The target is an outer membrane protein beta-barrel domain-containing protein from an unclassified Marinomonas.

Target sequence: MKILLLFMISFSHFLYADEETLESDVNDTFYLGGAFVTWNYDESGEVYSPISFEGIFDYELFNPLEISLRLGMGFGDAENEDVSNRTVGVDLYKLLYFKPYLSFEDARLYALFGYADYDISSNTKAQASGVSYGIGADYNLFDVSKLFIEWRTMPDNGAFELSSISIGLTLPY

The starting design is a minibinder of 81 residues: DDEIELTVTFDDDDDIRLPRMTLRRGGRTITLYALTLLDADGRIVDAVAGISFDDDDGPIFLFDNELPELDPRLRDRYESI

This is the structural model for those sequences.
């Protein structure tokens, strides 16, 4: 609980500061980082691709399983070129995953299985929550830090489909 | 051994947002960036993402599924990074 609260406080400072720096002592249990996320919101063929930033806290339960807690918010709403009076954006969202992985020297392939709770801005606000899953890969940088790319799908409320692609960095903390 | 740092920067300049994440060890850097041009209503006009190694430009990723020409305002800001 203290680690979760510290992450939430630190993430808030990241969002409101011009610049924030984390220094790492090498630790293979706890990782902090962030990601740039592009979304694919599809409502009956109307597609919108809003953008968000996402803070990431990963904890190694045991090899080969991590848990991943994420908090993100949007910073760009999207239009569809065929629909002139509508925008779609992702607002605040929270994610919690089990993250099993397979290791290959400096790389890992991983899956995500867990729960998402998110808000969508359109002409009206919408919310959805439920099961979320995905796949990704990461690569060690500077021996212990990671660059990753990841795809995932989000729960919906029956009106649309939502998925994302993200790229990010984590370091042991 | 050198410590590893992650720096996250959120610069705003008018309608351009430039979030960056820099992973640093000694004199080596890796930077992920996302340059986004917004209009007055907060809508995405254009966007570009990329990665730099030791301040050299790396691959460019597009956040939008479409491949629009870069807006000149974004291009000018990108070249000033």
């Amino acid at each position: 609980m203290k680690i979760l609260l510290l992450f939430m406080i630190s993430f808030s400072h990241f969002l409101y500061a011009d610049e924030e720096t984390l220094e790492s002592d090498v630790n293979d249990t706890f990782y902090l980082g962030g990601a740039f996320v592009t979304w694919n919101y599809d409502e009956s063929g109307e597609v919108y691709s809003p953008i968000s930033f996402e803070g990431i806290f990963d904890y190694e339960l045991f090899n080969p399983l991590e848990i991943s807690l994420r908090l993100g918010m949007g910073f760009g709403d999207a239009e569809n070129e065929d629909v002139s009076n509508r925008t779609v954006g992702v607002d605040l969202y929270k994610l919690l995953y089990f993250k099993p992985y397979l290791s290959f020297e400096d790389a890992r392939l991983y899956a995500l299985f867990g729960y998402a709770d998110y808000d969508i801005s359109s002409n009206t606000k919408a919310q959805a929550s439920g099961v979320s899953y995905g796949i990704g890969a990461d690569y060690n940088l500077f021996d212990v830090s990671k660059l990753f790319i990841e795809w995932r799908t989000m729960p919906d409320n029956g009106a649309f489909e939502l998925s994302s692609i993200s790229i990010g960095l984590t370091l042991p903390y | 051994d050198d410590e590893i740092e992650l720096t996250v920067t959120f610069d705003d300049d008018d309608d351009i947002r430039l979030p960056r994440m820099t992973l640093r060890r000694g004199g080596r850097t890796i930077t992920l960036y996302a340059l986004t041009l917004l209009d007055a209503d907060g809508r995405i006009v254009d966007a570009v993402a990329g990665i730099s190694f030791d301040d050299d430009d790396g691959p460019i990723f597009l956040f939008d599924n479409e491949l629009p020409e870069l807006d000149p305002r974004l291009r000018d800001r990108y070249e000033s990074i």

The site lies mostly on the target's strands, where Phe36, Ile51, Phe53, Leu147, Ile167 and Leu169 form a hydrophobic surface. Target loops add Phe75 and Phe142, along with the acidic Asp77, Glu79 and Asp143. The binder starts with its second, third and fourth strands against this site, while its first strand makes backbone hydrogen bonds near the target's N-terminus. All structures and effects described here come from computational prediction, and none has been confirmed by experiment.

For the L23E+I44K mutant, predicted binding is far worse than for the starting design, our first baseline. Binder Leu23 had rested against target Leu141, Phe142 and Ser145, while binder Ile44 touched target Pro50 and Ile51 and shared a backbone hydrogen bond with Asp77. The mutant cannot be placed reliably, plausibly because both edits bring charge into largely nonpolar surroundings.

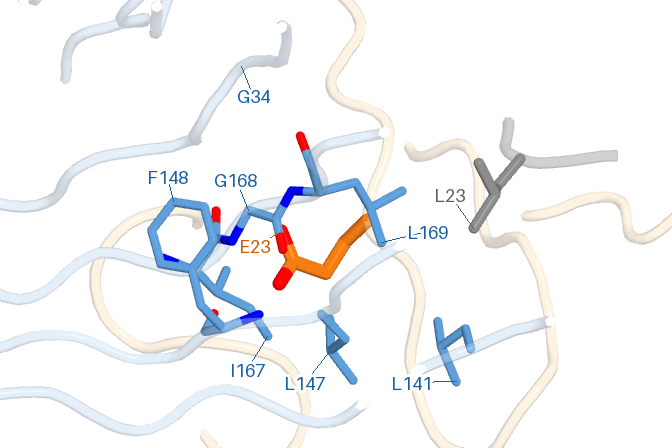
L23E is overlaid on the baseline pose, with the old side chain gray, the new one orange, and target residues including Leu141, Leu147 and Leu169 blue. These views use one predicted model apiece and draw its polar contacts as dashes; the discussion ignores those that don't recur across predictions.

Following A49L, predicted affinity increases over the baseline. Ala49, on the binder's fourth strand, had no consistent partner, whereas leucine reaches target Phe36, Thr38, Ser166 and Ile167. The longer side chain probably fills unused space over the target's sheet. The pose also shifts, bringing binder Met21 to target Leu169 and binder Ile30 to target Leu147, at the cost of some other contacts. This mutant becomes the baseline.

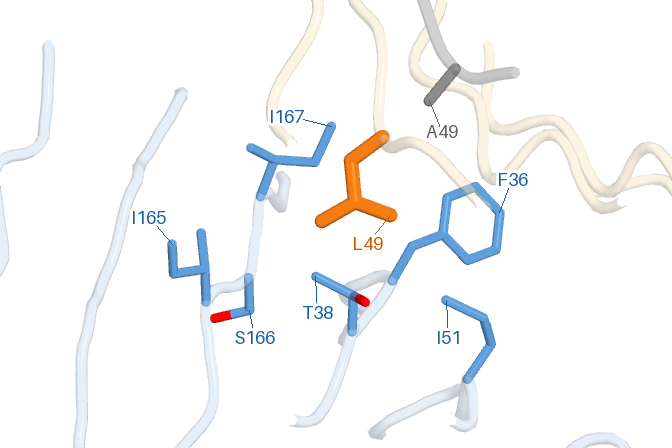
A49L is shown with target Phe36, Thr38, Ser166 and Ile167.

The binder is next modified through V8F+P19V, and its computed affinity falls steeply. Binder Val8 only grazed target Phe53, but binder Pro19 sat against target Phe36 and Phe75. No dependable pose emerges. Proline's ring often stacks well on aromatic faces, so its loss may matter, although the added bulk at position 8 could also be responsible.

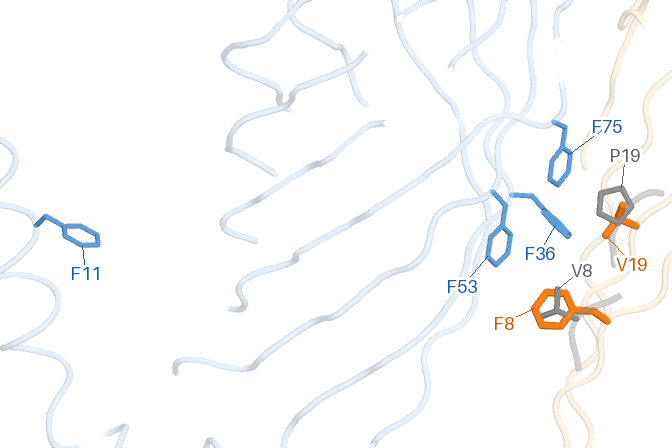
V8F+P19V is shown with target Phe11, Phe36, Phe53 and Phe75.

The binder bearing E3D+L6S is predicted to engage the target about as tightly as the baseline does. Binder Glu3 had brushed target Tyr16, and binder Leu6 lay against target Leu171. Neither replacement keeps a steady contact, which suggests that these interactions are dispensable. The edits are not carried forward.

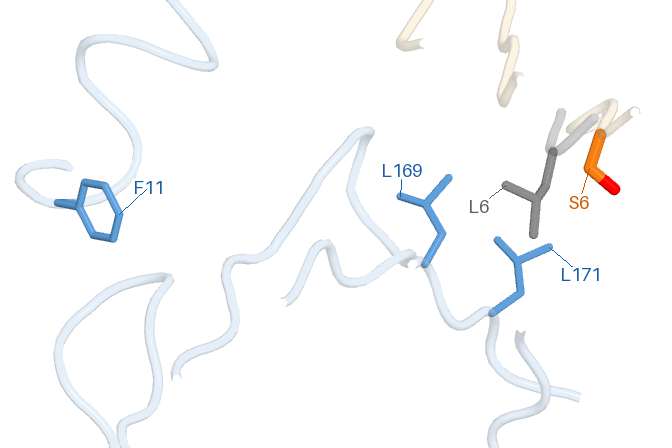
L6S is shown with target Phe11, Leu169 and Leu171.

For the R28F+Y33L mutant, the modelled interface binds far worse. Binder Arg28 had leaned on target Phe142, while binder Tyr33 only skimmed target Phe36 and Ile167. The mutant's placement is uncertain. One possible cause is the removal of a positive charge near target Asp143, but this pair alone cannot tell us which edit is at fault.

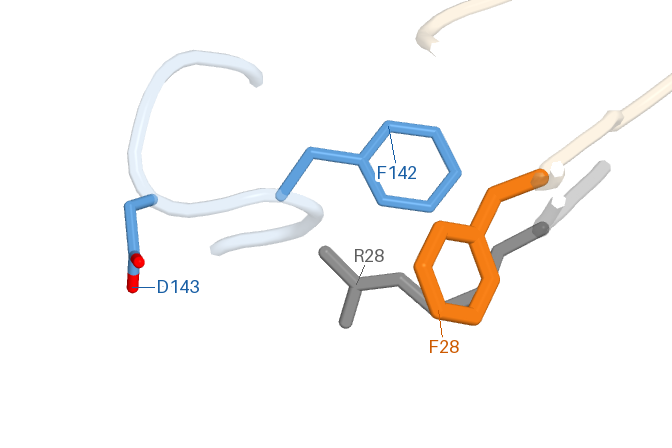
R28F is shown beside target Phe142 and Asp143.

After D1E+R17K, expected affinity decreases sharply from the baseline. Binder Asp1 had no regular partner, but binder Arg17 lay against target Phe75 and hydrogen-bonded to its backbone. No reliable complex is found. Lysine keeps the charge without arginine's flat guanidinium group, so shape and hydrogen-bond geometry may be what count here.

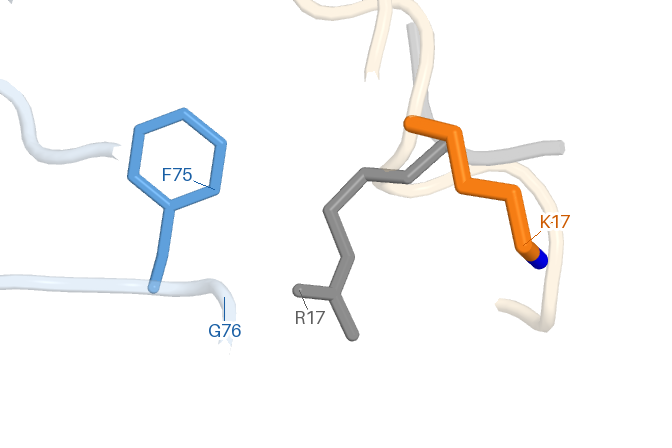
R17K is shown beside target Phe75 and Gly76.

With D1Y+I4K as the modification, the binder's predicted affinity falls a long way. Binder Ile4 had touched target Leu171, while position 1 had no lasting contact. The mutant has no trustworthy pose. A charged lysine would be a poor partner for that leucine, though an effect of the new tyrosine cannot be excluded.

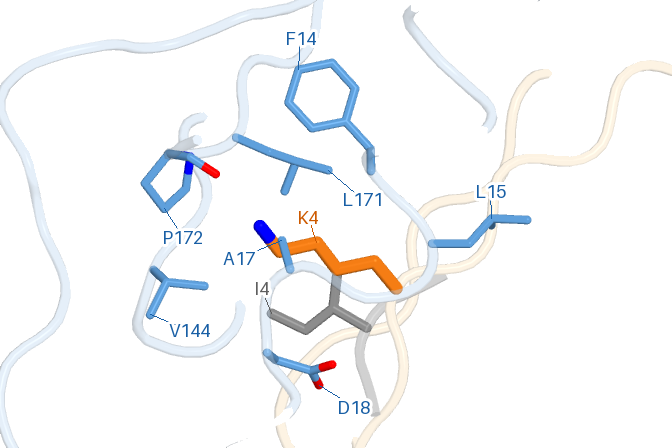
I4K is overlaid on the baseline pose near target Phe14, Val144 and Leu171.

The binder bearing D2T+D39E is modelled as engaging the target far less tightly than the baseline. Binder Asp2 made no steady contact, and binder Asp39 already sat near the like-charged target Glu79. A longer glutamate might worsen that repulsion, but there is no reliable pose to inspect, and the contacts do not fully explain so large a drop.

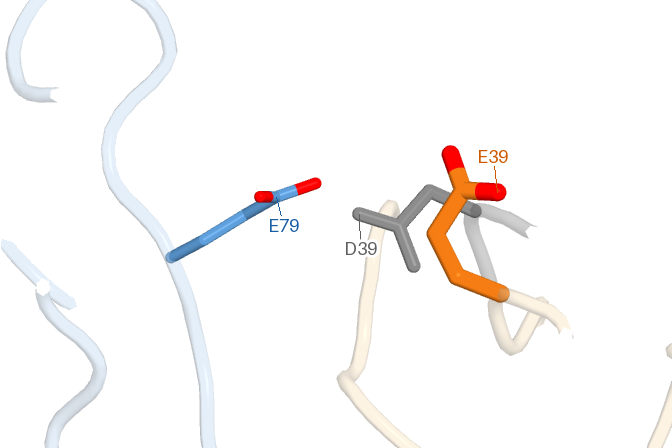
D39E is shown beside target Glu79.

For the L32W+N65W mutant, computed binding is far worse. Binder Leu32 had nestled among target Phe36, Leu147, Ile167, Gly168 and Leu169. Binder Asn65, in a loop, hydrogen-bonded to the backbone of target Thr38 and Trp39. The mutant finds no convincing position, perhaps because tryptophan crowds the first site and cannot reproduce the amide's bonds at the second.

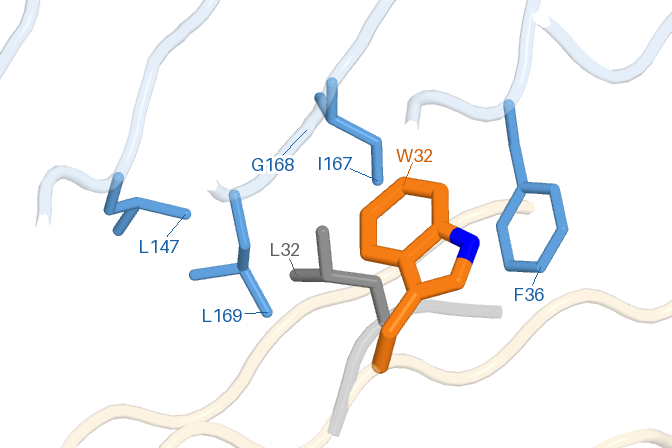
L32W is overlaid on the baseline pose among target Phe36, Leu147, Ile167 and Leu169.

Following Y33L+D64N, predicted affinity increases relative to the baseline. Binder Leu33 skims target Phe36 and Ile167 just as the tyrosine did, and binder position 64 has no steady partner before or after. The contacts do not explain the gain, though shedding a negative charge might help against an acidic target. Both edits join the baseline. Since Y33L is tolerated here, R28F becomes the likelier cause of the earlier loss.

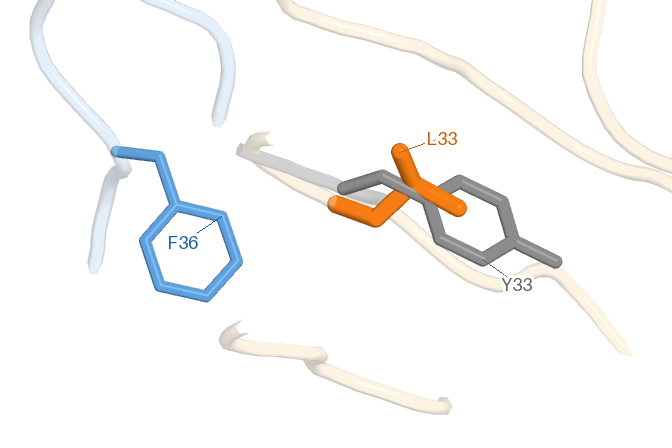
Y33L is shown beside target Phe36.

The binder is then altered through P19Y+L49A, and its modelled affinity falls heavily. Binder Pro19 had contacted target Phe36 and Phe75, and binder Leu49 reached target Phe36, Thr38, Ser166 and Ile167. No secure pose remains. Returning to alanine undoes a favorable edit, and this is another loss involving Pro19, so either change or both could contribute.

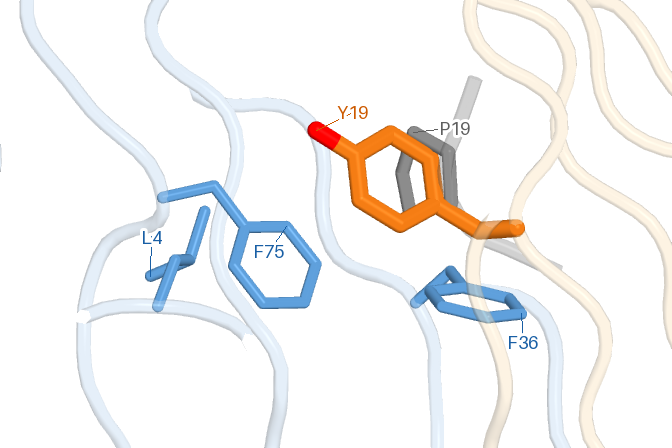
P19Y is shown with target Leu4, Phe36 and Phe75.

The binder bearing I30L+L32R is expected to hold the target far less tightly than the baseline does. Binder Ile30 had covered target Leu141, Phe142, Leu147 and Leu169, next to binder Leu32 in the hydrophobic center. The mutant cannot be positioned with confidence. Arginine is the stronger suspect, because burying a charge costs much more than rearranging a hydrocarbon branch usually does.

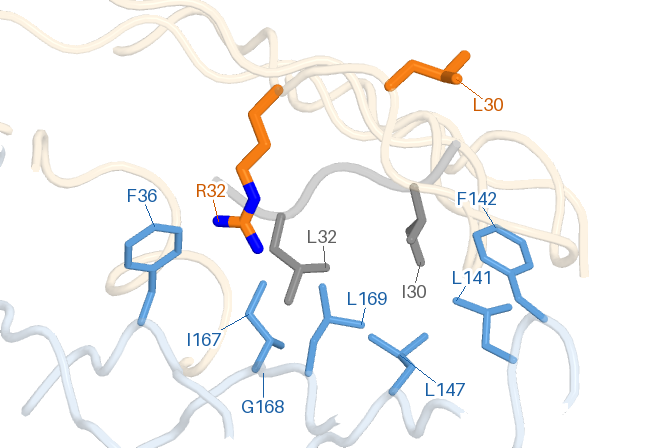
I30L+L32R is overlaid on the baseline pose with target Phe36, Phe142, Leu147 and Leu169.

For the I30V+T36M mutant, the interface is predicted to bind better. On the binder's third strand, Val30 keeps target Leu141, Phe142 and Leu169 but gives up Leu147. Binder Thr36 scarcely reached target Ile51, whereas methionine settles against both it and Phe75. As the pose shifts, binder Met21 meets target Phe53 and the binder's own Ile51 picks up target Leu147. Methionine's flexible, nonpolar reach is an appealing explanation, but the edits are not tested separately. Both are carried forward.

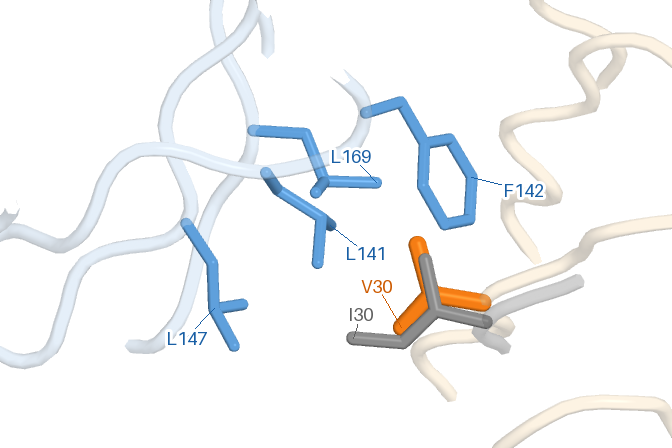
I30V is shown with target Leu141, Phe142, Leu147 and Leu169.

After L49Y, computed affinity decreases greatly from the baseline. The tyrosine still touches target Phe36 and Thr38 but loses Ile167. The pose moves, and although contacts form near the target's N-terminus, binder Leu32 leaves target Phe36 and binder Met21 leaves target Leu169. Position 49 seems to have a size optimum: alanine falls short, leucine fits, and a bulky ring displaces its neighbors.

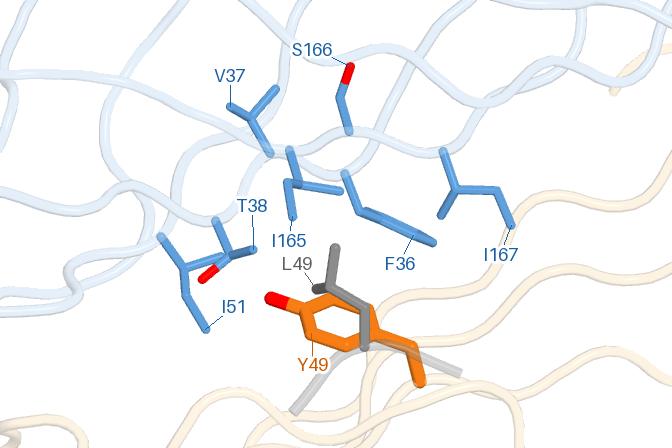
L49Y is shown with target Phe36, Thr38, Ile51 and Ile167.

When the binder is modified through F10A+L23K, its predicted affinity falls far below the baseline. Binder position 10 loses only a glancing contact with target Phe75. Binder Lys23 retains leucine's contacts with target Phe142 and Leu171 but loses Leu169, and the shifted pose separates binder Met21 from target Phe53. Both charges have now fared poorly at position 23, suggesting a need for hydrophobicity, although each came with another edit.

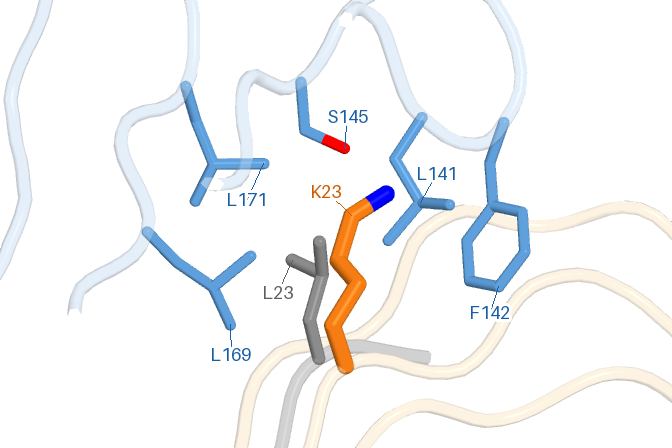
L23K is shown with target Phe142, Leu169 and Leu171.

The binder bearing M21K+L62A is predicted to engage the target far less tightly than the baseline. Binder Met21 had stretched across target Gly34, Phe36, Phe53 and Leu169, and binder Leu62 met target Ile167. No credible pose results. Lysine resembles methionine in length but would put a charge among aromatic rings, while alanine probably cannot reach as leucine did.

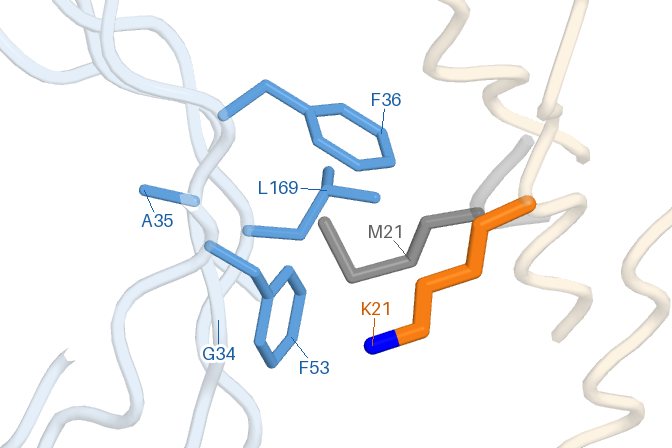
M21K is overlaid on the baseline pose with target Gly34, Phe36, Phe53 and Leu169.

For the I4V+A47Q mutant, modelled binding is about the same. Binder Val4 preserves isoleucine's contacts with target Val144 and Leu171. Binder Gln47 stays on target Ile51, adds Ser49 and hydrogen-bonds to Thr38, but the salt bridge from binder Arg25 to target Asp143 disappears. Gains and losses may cancel, and a new hydrogen bond often merely replaces one to water. The baseline is unchanged.

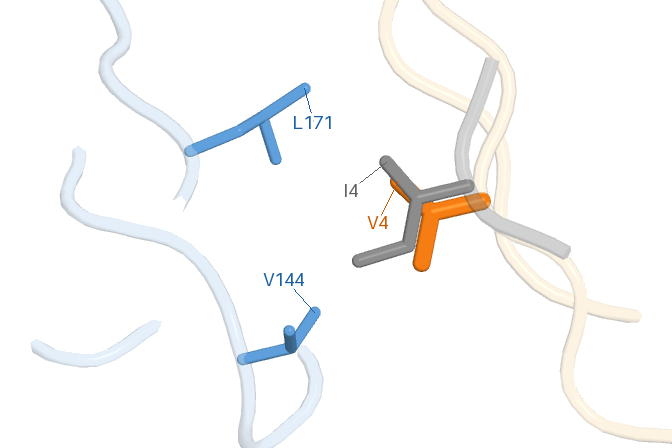
I4V is shown beside target Val144 and Leu171.

Following M21P+L32Y, expected affinity decreases drastically from the baseline. Binder Met21 and Leu32 had both pressed on target Phe36 and Leu169, and the mutant has no reliable placement. Proline removes a backbone hydrogen-bond donor and may distort the second strand, while tyrosine brings bulk and a hydroxyl to a nonpolar site.

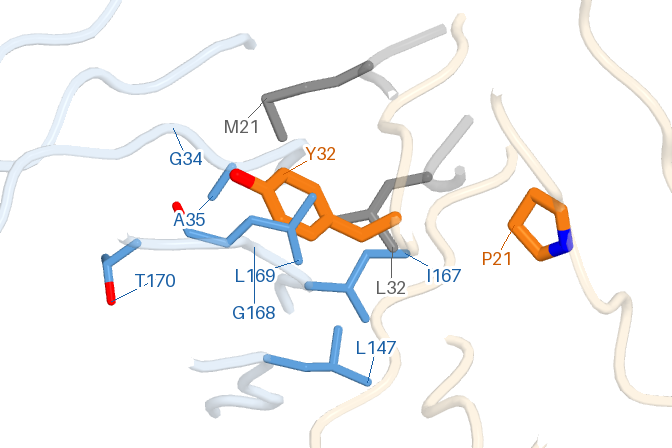
M21P+L32Y is overlaid on the baseline pose with target Gly34, Leu147, Ile167 and Leu169.

The best design overall carries I30V+Y33L+T36M+A49L+D64N. Its interface is modelled with confidence, and its predicted binding is far better than the starting design's.

Final sequence: DDEIELTVTFDDDDDIRLPRMTLRRGGRTVTLLALMLLDADGRIVDAVLGISFDDDDGPIFLFNNELPELDPRLRDRYESI

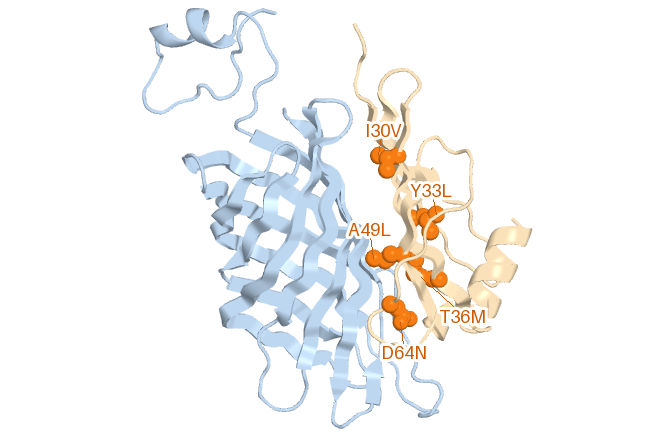
The final complex has the target in pale blue, the binder in pale orange, and the side chains that differ from the start as orange spheres.

Against this target, the predictions favor a binder sheet that lays medium-sized nonpolar side chains over the surface around target Phe36, Ile167 and Leu169. Binder Met21, Leu32 and Leu49 form the center, with the clearest evidence for leucine at 49, the only position edited alone. Binder Leu23 and Val30 extend the patch toward target Phe142, while binder Pro19 and Met36 extend it toward target Phe75.

At the rim, the favored design keeps binder Arg17 at target Phe75, binder Arg25 and Arg28 at target Phe142 and Asp143, and the backbone of binder Ile44 paired with target Asp77 and Glu79. Isoleucine or valine appears to suit binder position 4. Binder Leu33 and Asn64 are favored as a pair, without a clear structural reason.

Bearing in mind that most edits came in pairs, the predictions argue against charge at binder positions 4, 21, 23, 32 and 44, large aromatic rings at 32 and 49, and replacement of binder Pro19, Arg17 or Arg28. They favor filling gaps over the hydrophobic surface with aliphatic or methionine side chains just large enough to reach it.